# Substitutions in a nanobody against an anti-sigma factor

Target, an anti-sigma factor: MATVELRFSALPEHVRTARLVAAAVARRAGVDEAVLDEVRLAVGEACTRAVGLHQHVGITAPVKVSLIEEEKQFSIEVGDEAPHAVPGVKTSGDAVDELEAEEDEMGLAVISGLVDDVEVSAGEDGGLIRMTWPTASAVLPPI

Starting nanobody, numbered sequentially: QVQLVESGGGLVQPGRSLRLSCAASGYTLEDSSVAWYRQAPGKQRELVASIFWSGKTVYADSVKGRFTISRDNGKNTVYLQMNSLKPEDTAVYYCNVIYNDYWGQGTQVTVSS

A model of the two together, with the target as the first chain:
Amino acid sequence: MATVELRFSALPEHVRTARLVAAAVARRAGVDEAVLDEVRLAVGEACTRAVGLHQHVGITAPVKVSLIEEEKQFSIEVGDEAPHAVPGVKTSGDAVDELEAEEDEMGLAVISGLVDDVEVSAGEDGGLIRMTWPTASAVLPPI
Amino acid sequence: QVQLVESGGGLVQPGRSLRLSCAASGYTLEDSSVAWYRQAPGKQRELVASIFWSGKTVYADSVKGRFTISRDNGKNTVYLQMNSLKPEDTAVYYCNVIYNDYWGQGTQVTVSS
């Protein structure tokens, strides 16, 4: 298992580097060429979300991206430090709270549409999105 | 600072079209996800359309097939093309950077005979 960790200031311009590195590492890990565009788009969406959440709350801490290579799978974790609604805890919110929840639900749905295997965890101290792709067996590239 | 300016609203007859613009300064919309919301008098603000950084779009059921969200990164602007306008589309329309708290002041759209 090999892990590459990226930390970057919560500025939109840094997301480009994160997705380029993620796509390169995914290819090295053996993720199918046919889905590397999905990797790039999913990382971009997850990082754009994390940057926006930090900016919205005024958090100056960096966004963290972990690229995790395993024997049969490759995972990308995008972490933020913004407070999130706890899953399974119902809130009786006003109109503003409901709009914010709807926005976040939309964003997570877009990511889930890009990646089959997505796990989300969230709490008052931050959130984590884990996206996972299978890697090919040791198959020689075509001639 | 960050500023979003909506424009393109007006008074139109039912069945007509308008194009709204959301222009940004102090912020680059190319690297963000943007939504259009609307608020009719006495009602809560509701989502109309979103365009995510990846280019994925989401529409409220009430506007699907009639409204199209798009962006022009060269002009740092997001558009809402509104076709086949109905009286129930009457509202103040706002743009917003998704996940963030950057809102414009809104543009009035009135659809009336």
């Amino acid at each position: 298992m090999a892990t590459v960790e990226l930390r970057f200031s919560a500025l939109p311009e840094h997301v480009r580097t994160a997705r380029l590195v993620a796509a390169a590492v995914a290819r090295r890990a053996g993720v199918d060429e046919a889905v590397l565009d999905e990797v790039r788009l999913a990382v971009g969406e997850a990082c754009t979300r994390a940057v926006g959440l930090h900016q919205h709350v005024g958090i100056t801490a960096p966004v963290k991206v972990s690229l995790i290579e395993e024997e049969k799978q490759f995972s990308i974790e995008v972490g933020d430090e913004a407070p999130h609604a706890v899953p399974g805890v119902k809130t009786s919110g006003d109109a503003v709270d409901e709009l914010e929840a709807e926005e976040d639900e939309m964003g997570l749905a877009v990511i889930s549409g890009l990646v089959d295997d997505v796990e989300v965890s969230a709490g008052e101290d931050g959130g984590l999105i884990r996206m996972t792709w299978p890697t090919a067996s040791a198959v020689l590239p075509p001639i | 600072q960050v500023q979003l300016v909506e424009s393109g609203g007006g008074l139109v007859q039912p069945g007509r079209s308008l194009r709204l613009s959301c222009a940004a300064s102090g912020y680059t919309l190319e690297d963000s996800s943007v939504a259009w919301y609307r608020q009719a008098p006495g009602k809560q603000r509701e989502l109309v359309a979103s365009i995510f950084w990846s280019g994925k779009t989401v529409y409220a059921d009430s506007v699907k097939g009639r409204f199209t969200i798009s962006r022009d990164n060269g002009k740092n602007t997001v558009y809402l093309q509104m076709n086949s306008l109905k009286p129930e589309d009457t509202a103040v329309y706002y743009c917003n950077v998704i996940y963030n708290d950057y809102w414009g002041q809104g543009t009035q759209v009135t659809v009336s005979s």

All structures and effects are computed, not measured, with each effect drawn from comparing predicted interfaces.

## Leu29Ile + Trp53Ala

Q: Binder Leu29 makes no steady contact, while Trp53 in CDR2 packs against target Arg19, Leu41, Gly44, Glu45 and Thr48. Would Leu29Ile + Trp53Ala help or hurt?

A: Hurt, the prediction says. Ile29 makes no steady contact either, and Ala53 keeps only a backbone hydrogen bond to target Glu45. Losing the ring is the likely cause, though the substitutions are not separated here.

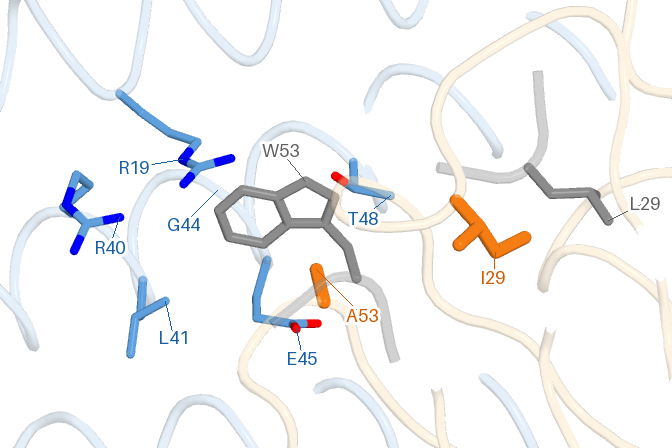
Leu29Ile + Trp53Ala near target Arg19 and Glu45, with old side chains gray, new ones orange and target residues blue. These views use one predicted model apiece and draw its polar contacts as dashes; only those that persist from model to model count as bonds in the text.

## Phe52Leu

Q: Binder Phe52 in CDR2 rests on target Met106, Gly107 and Val110. Is predicted binding lower or higher after Phe52Leu?

A: Much lower, with no reliable pose. Leucine probably cannot cover this patch as a flat ring does.

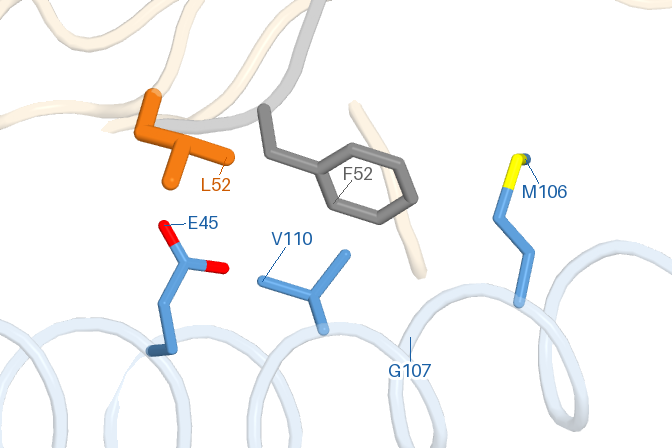
Phe52Leu with target Met106, Gly107 and Val110.

## Ser54Asn

Q: Binder Ser54 hydrogen-bonds to target Glu45 through both backbone and side chain. Is modelled binding worse or better with Ser54Asn?

A: Far worse, and the placement becomes uncertain. The bulkier amide may not fit where the hydroxyl meets the carboxylate.

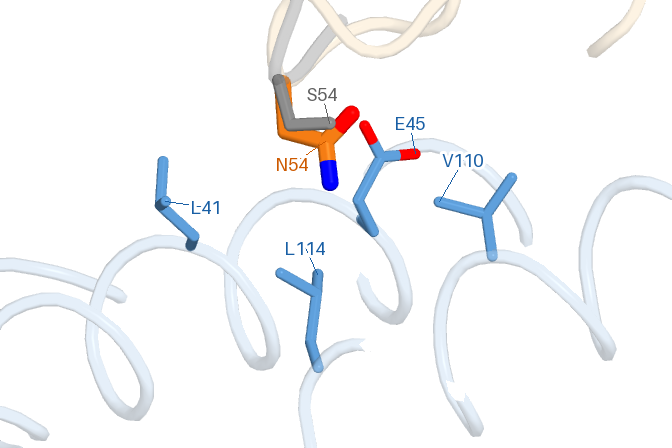
Ser54Asn laid onto the earlier pose, with target Leu41 and Glu45.

## Asp31Glu + Ser33Lys

Q: In CDR1, binder Asp31 contacts target Pro12, and Ser33 grazes Glu45 and Thr48. Would Asp31Glu + Ser33Lys help or hurt?

A: Hurt badly, with no dependable pose predicted. Lysine may crowd the interface, but either substitution could be responsible.

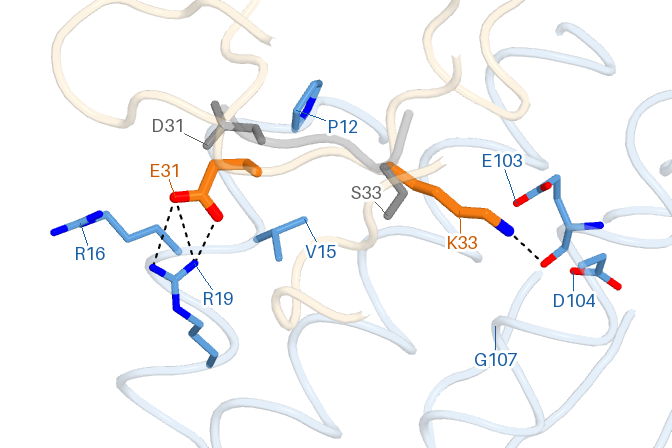
Asp31Glu + Ser33Lys with target Pro12, Arg19 and Glu103.

## Ser32Ala

Q: Binder Ser32 only brushes target Thr48. Is predicted binding lower or higher after Ser32Ala?

A: Higher, so this becomes the working design. Ala32 has no steady target contact, leaving the gain unexplained.

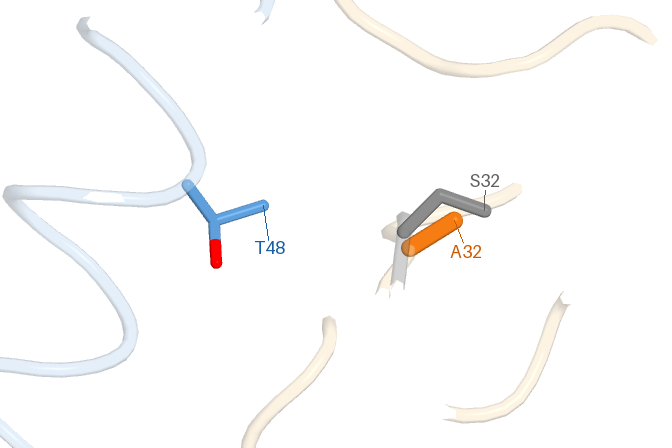
Ser32Ala beside target Thr48.

## Lys56Val + Val58Asn

Q: In CDR2, binder Lys56 lies against target Val110, and Val58 against Met106. Is modelled binding worse or better with Lys56Val + Val58Asn?

A: Better, and both join the working design. Each keeps its partner, while binder Ser50 gains contact with target Met106, and binder Phe52 with target Glu45. Valine plausibly suits its nonpolar neighbor, but neither substitution can yet take the credit.

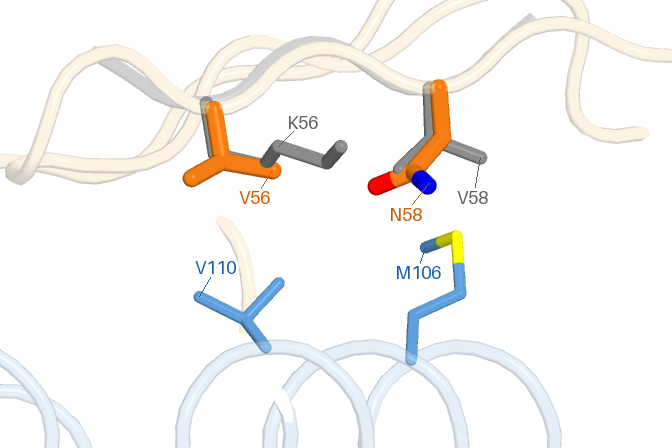
Lys56Val + Val58Asn with target Met106 and Val110.

## Asn100Asp

Q: Binder Asn100 in CDR3 lightly touches target Gly52, Gln55 and His56. Would Asn100Asp help or hurt?

A: Hurt greatly, in the prediction. Asp100 only skims target Gln55 and His56, and binder Ser50 loses target Met106. The shape hardly changes, so negative charge near an acidic target surface is the likely trouble.

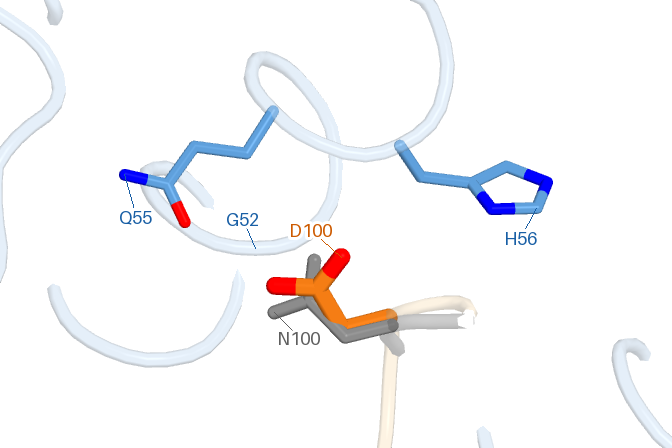
Asn100Asp with target Gly52, Gln55 and His56.

## Phe52Asn

Q: Binder Phe52 now touches target Glu45, Met106, Gly107 and Val110. Is predicted binding lower or higher after Phe52Asn?

A: Much lower, without a settled pose. Together with the leucine result, this suggests that the patch needs a broad aromatic face.

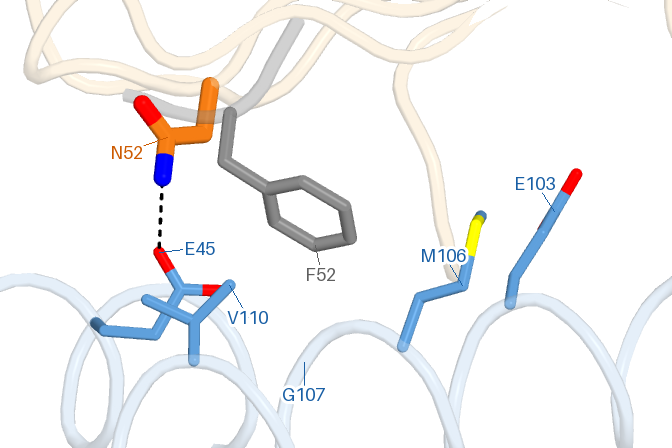
Phe52Asn with target Glu45, Met106 and Val110.

## Asn58Val

Q: Binder Asn58 packs against target Met106. Is modelled binding worse or better after reverting it with Asn58Val?

A: Worse. Val58 touches the same methionine, so contacts do not explain why. The reversal does show that Asn58 contributes when Val56 is present.

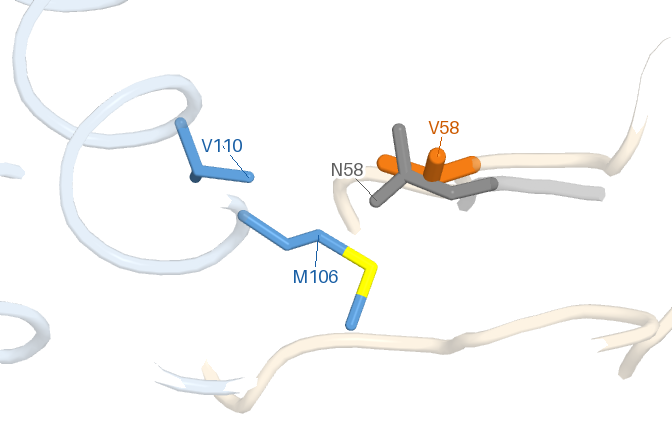
Asn58Val with target Met106 and Val110.

## Ile98Leu

Q: Binder Ile98 in CDR3 leans on target Glu103. Would Ile98Leu help or hurt?

A: Hurt, by prediction, even though Leu98 adds target Met106 and binder Tyr102 gains a hydrogen bond to target Gln55. Isoleucine's branching close to the backbone may support the loop better.

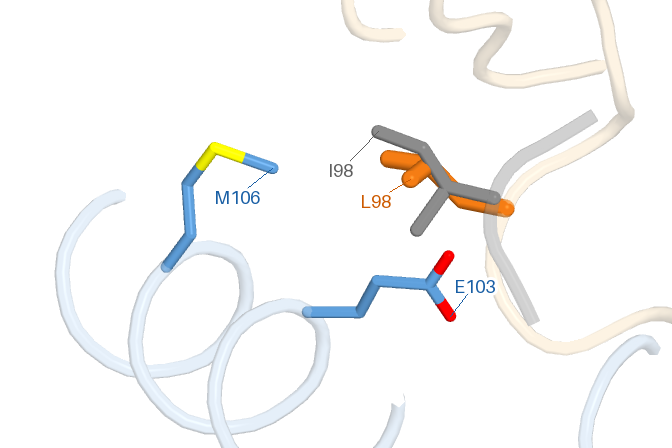
Ile98Leu with target Glu103 and Met106.

## Asn100Arg

Q: Binder Asn100 sits loosely beside target Gly52, Gln55 and His56. Is predicted binding lower or higher after Asn100Arg?

A: Neither; it is essentially the same, and asparagine stays. Arg100 packs against target Gly52 and hydrogen-bonds to Gln55, but binder Ser50 loses target Met106. The position seems to accept positive charge far more readily than negative.

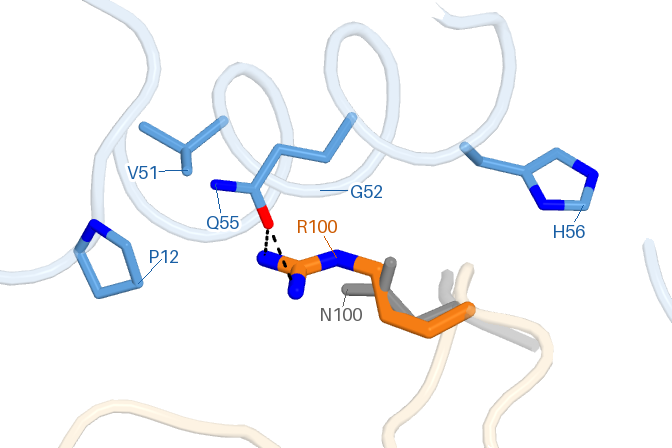
Asn100Arg with target Gly52, Gln55 and His56.

## Trp53Tyr

Q: Binder Trp53 covers target Arg19, Leu41, Gly44 and Glu45. Is modelled binding worse or better with Trp53Tyr?

A: Worse. Tyr53 hydrogen-bonds to target Arg19 but no longer reaches Leu41, and binder Asp101 comes close to the like-charged target Glu100. New salt bridges from CDR1 to target Arg16 apparently cannot compensate.

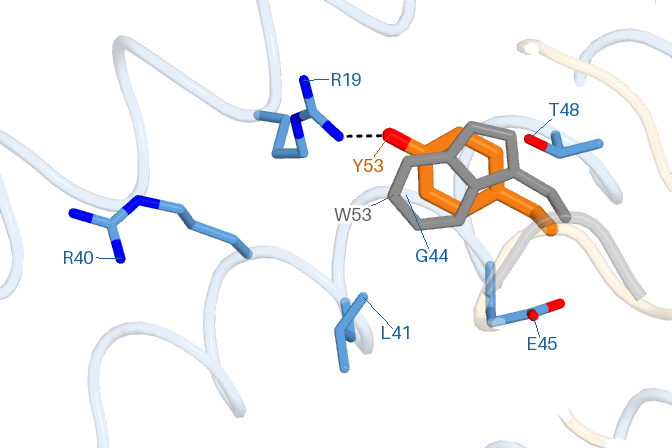
Trp53Tyr with target Arg19, Leu41 and Glu45.

## Asp101Asn

Q: Binder Asp101 in CDR3 rests against target His56. Would Asp101Asn help or hurt?

A: It is predicted to help, and it enters the working design. Asn101 keeps that contact and hydrogen-bonds to target Glu100. A backbone hydrogen bond forms between binder Asn100 and target His56, while one between binder Tyr99 and target Glu103 disappears. The amide probably turns repulsion between two acids into attraction.

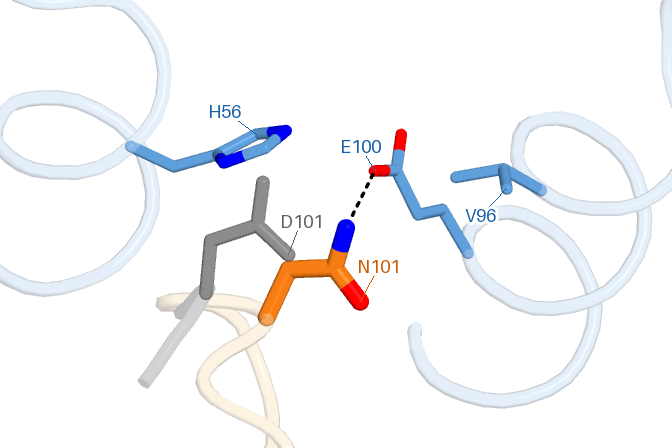
Asp101Asn with target His56 and Glu100.

## Tyr99Arg

Q: Binder Tyr99 in CDR3 packs against target Arg49 and Gly52. Is predicted binding lower or higher after Tyr99Arg?

A: Much lower, and no pose is trustworthy. The substitution removes a ring that can lie over glycine, and may put two positive charges together.

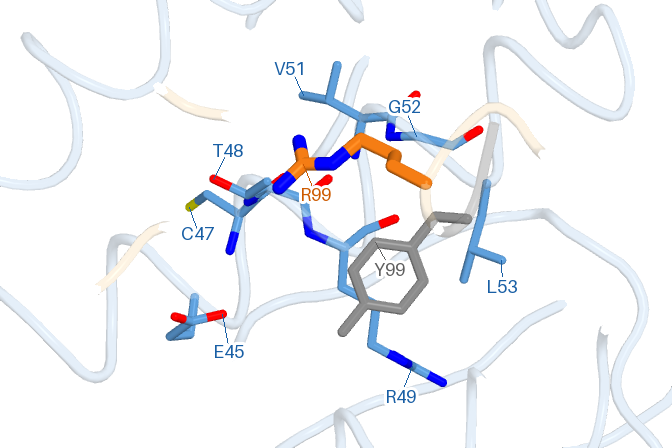
Tyr99Arg laid onto the earlier pose, with target Arg49 and Gly52.

## Ser33Ala + Ile98Lys

Q: Binder Ser33 grazes target Glu45 and Thr48, and Ile98 contacts Glu103. Is modelled binding worse or better with Ser33Ala + Ile98Lys?

A: Far worse, with no reliable placement. A nearby glutamate does not guarantee that lysine fits. Losing isoleucine's shape may matter, as with leucine, but Ala33 could share the blame.

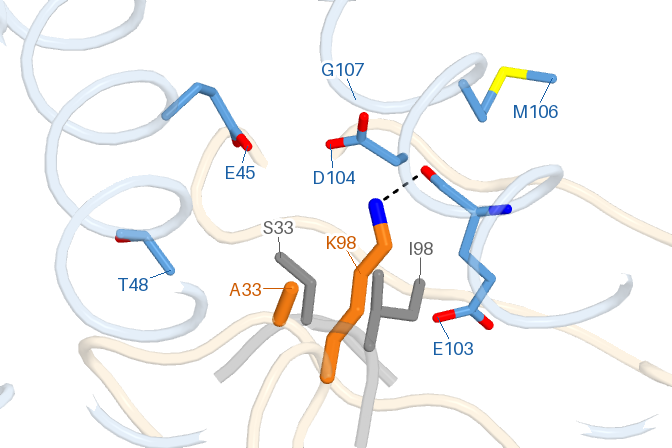
Ser33Ala + Ile98Lys with target Glu45, Thr48 and Glu103.

## Ser54Leu + Tyr99Gln

Q: Binder Ser54 hydrogen-bonds to target Glu45, and Tyr99 lies on Arg49 and Gly52. Would Ser54Leu + Tyr99Gln help or hurt?

A: Hurt severely, in the model. The binder adopts a different pose, with Leu54 on target Phe8 and His14, and Gln99 on target Val21. Losing both the hydroxyl and the ring probably undermines the original fit.

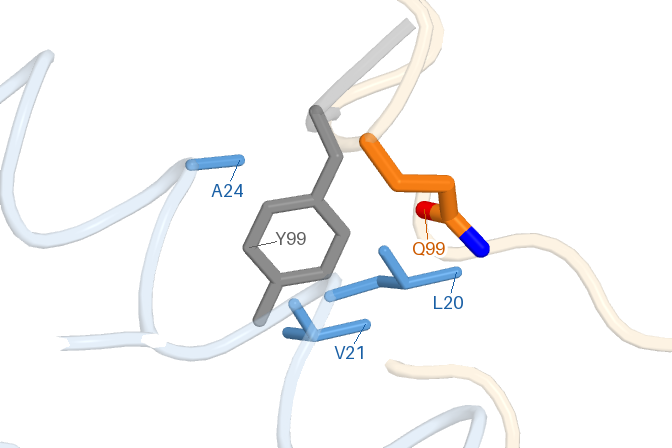
Tyr99Gln with target Leu20, Val21 and Ala24, the old binder laid onto the new pose.

## Trp53Tyr, with Asn101 present

Q: Binder Trp53 still covers target Arg19, Leu41, Gly44 and Glu45. Is predicted binding lower or higher after Trp53Tyr in this working design?

A: Much lower. Tyr53 again hydrogen-bonds to target Arg19 and misses Leu41. The hydrogen bonds gained with Asn101 also vanish, suggesting that tryptophan helps seat the whole binder.

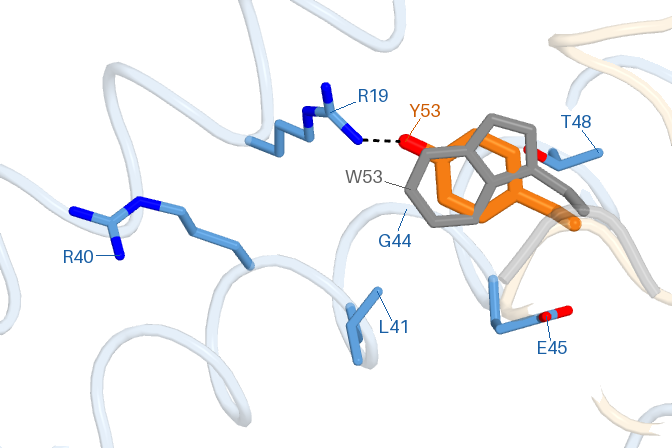
Trp53Tyr with target Arg19, Gly44 and Glu45.

## Trp53Ala

Q: Binder Trp53 combines that packing with a backbone hydrogen bond to target Glu45. Is modelled binding worse or better with Trp53Ala alone?

A: Far worse. Ala53 keeps the bond and touches target Thr48, but loses the ring's packing, and binder Asp31 leaves target Pro12. A methyl group seems far too small for this site.

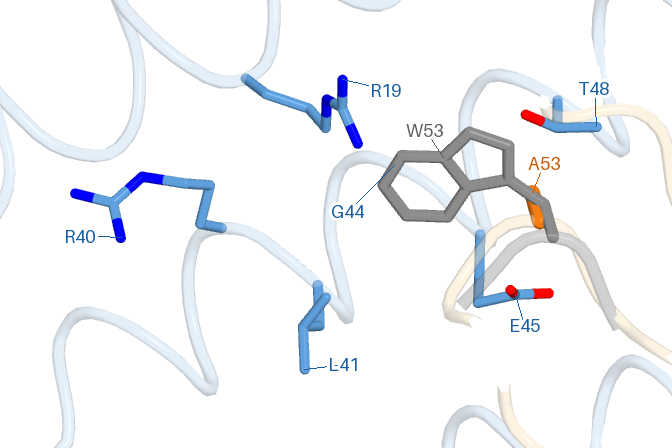
Trp53Ala with target Leu41, Glu45 and Thr48.

## What the predictions favor

The best design carries Ser32Ala + Lys56Val + Val58Asn + Asp101Asn. Its modelled interface is confident, and its predicted binding is far better than the start's.

Final sequence: QVQLVESGGGLVQPGRSLRLSCAASGYTLEDASVAWYRQAPGKQRELVASIFWSGVTNYADSVKGRFTISRDNGKNTVYLQMNSLKPEDTAVYYCNVIYNNYWGQGTQVTVSS

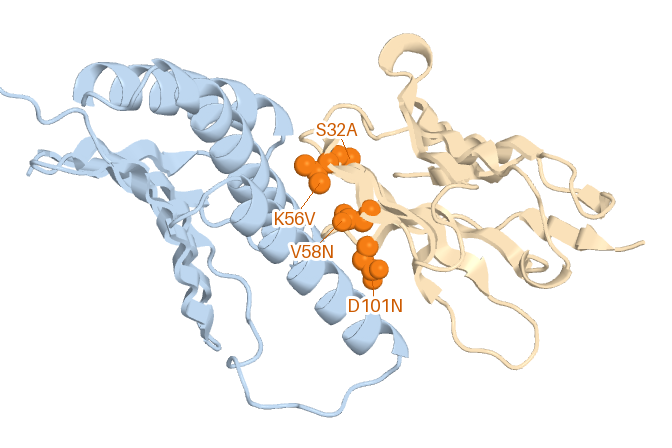
The final complex, with the target pale blue, the binder pale orange and changed side chains as orange spheres.

The predictions favor three aromatic anchors on the binder: Phe52 over target Met106, Gly107 and Val110; Trp53 across target Arg19, Leu41, Gly44 and Glu45; and Tyr99 on target Arg49 and Gly52. They also favor a small hydroxyl, binder Ser54, for target Glu45, and binder Ile98 against target Glu103.

Around this core, the binder does best with Ala32, Val56 paired with Asn58, and a neutral amide at 101 facing target Glu100. Binder position 100 accepts asparagine or arginine. The changes to avoid are smaller or nonaromatic anchors, bulk at 54, and negative charge at 100 or 101, since extra contacts alone do not ensure better predicted binding.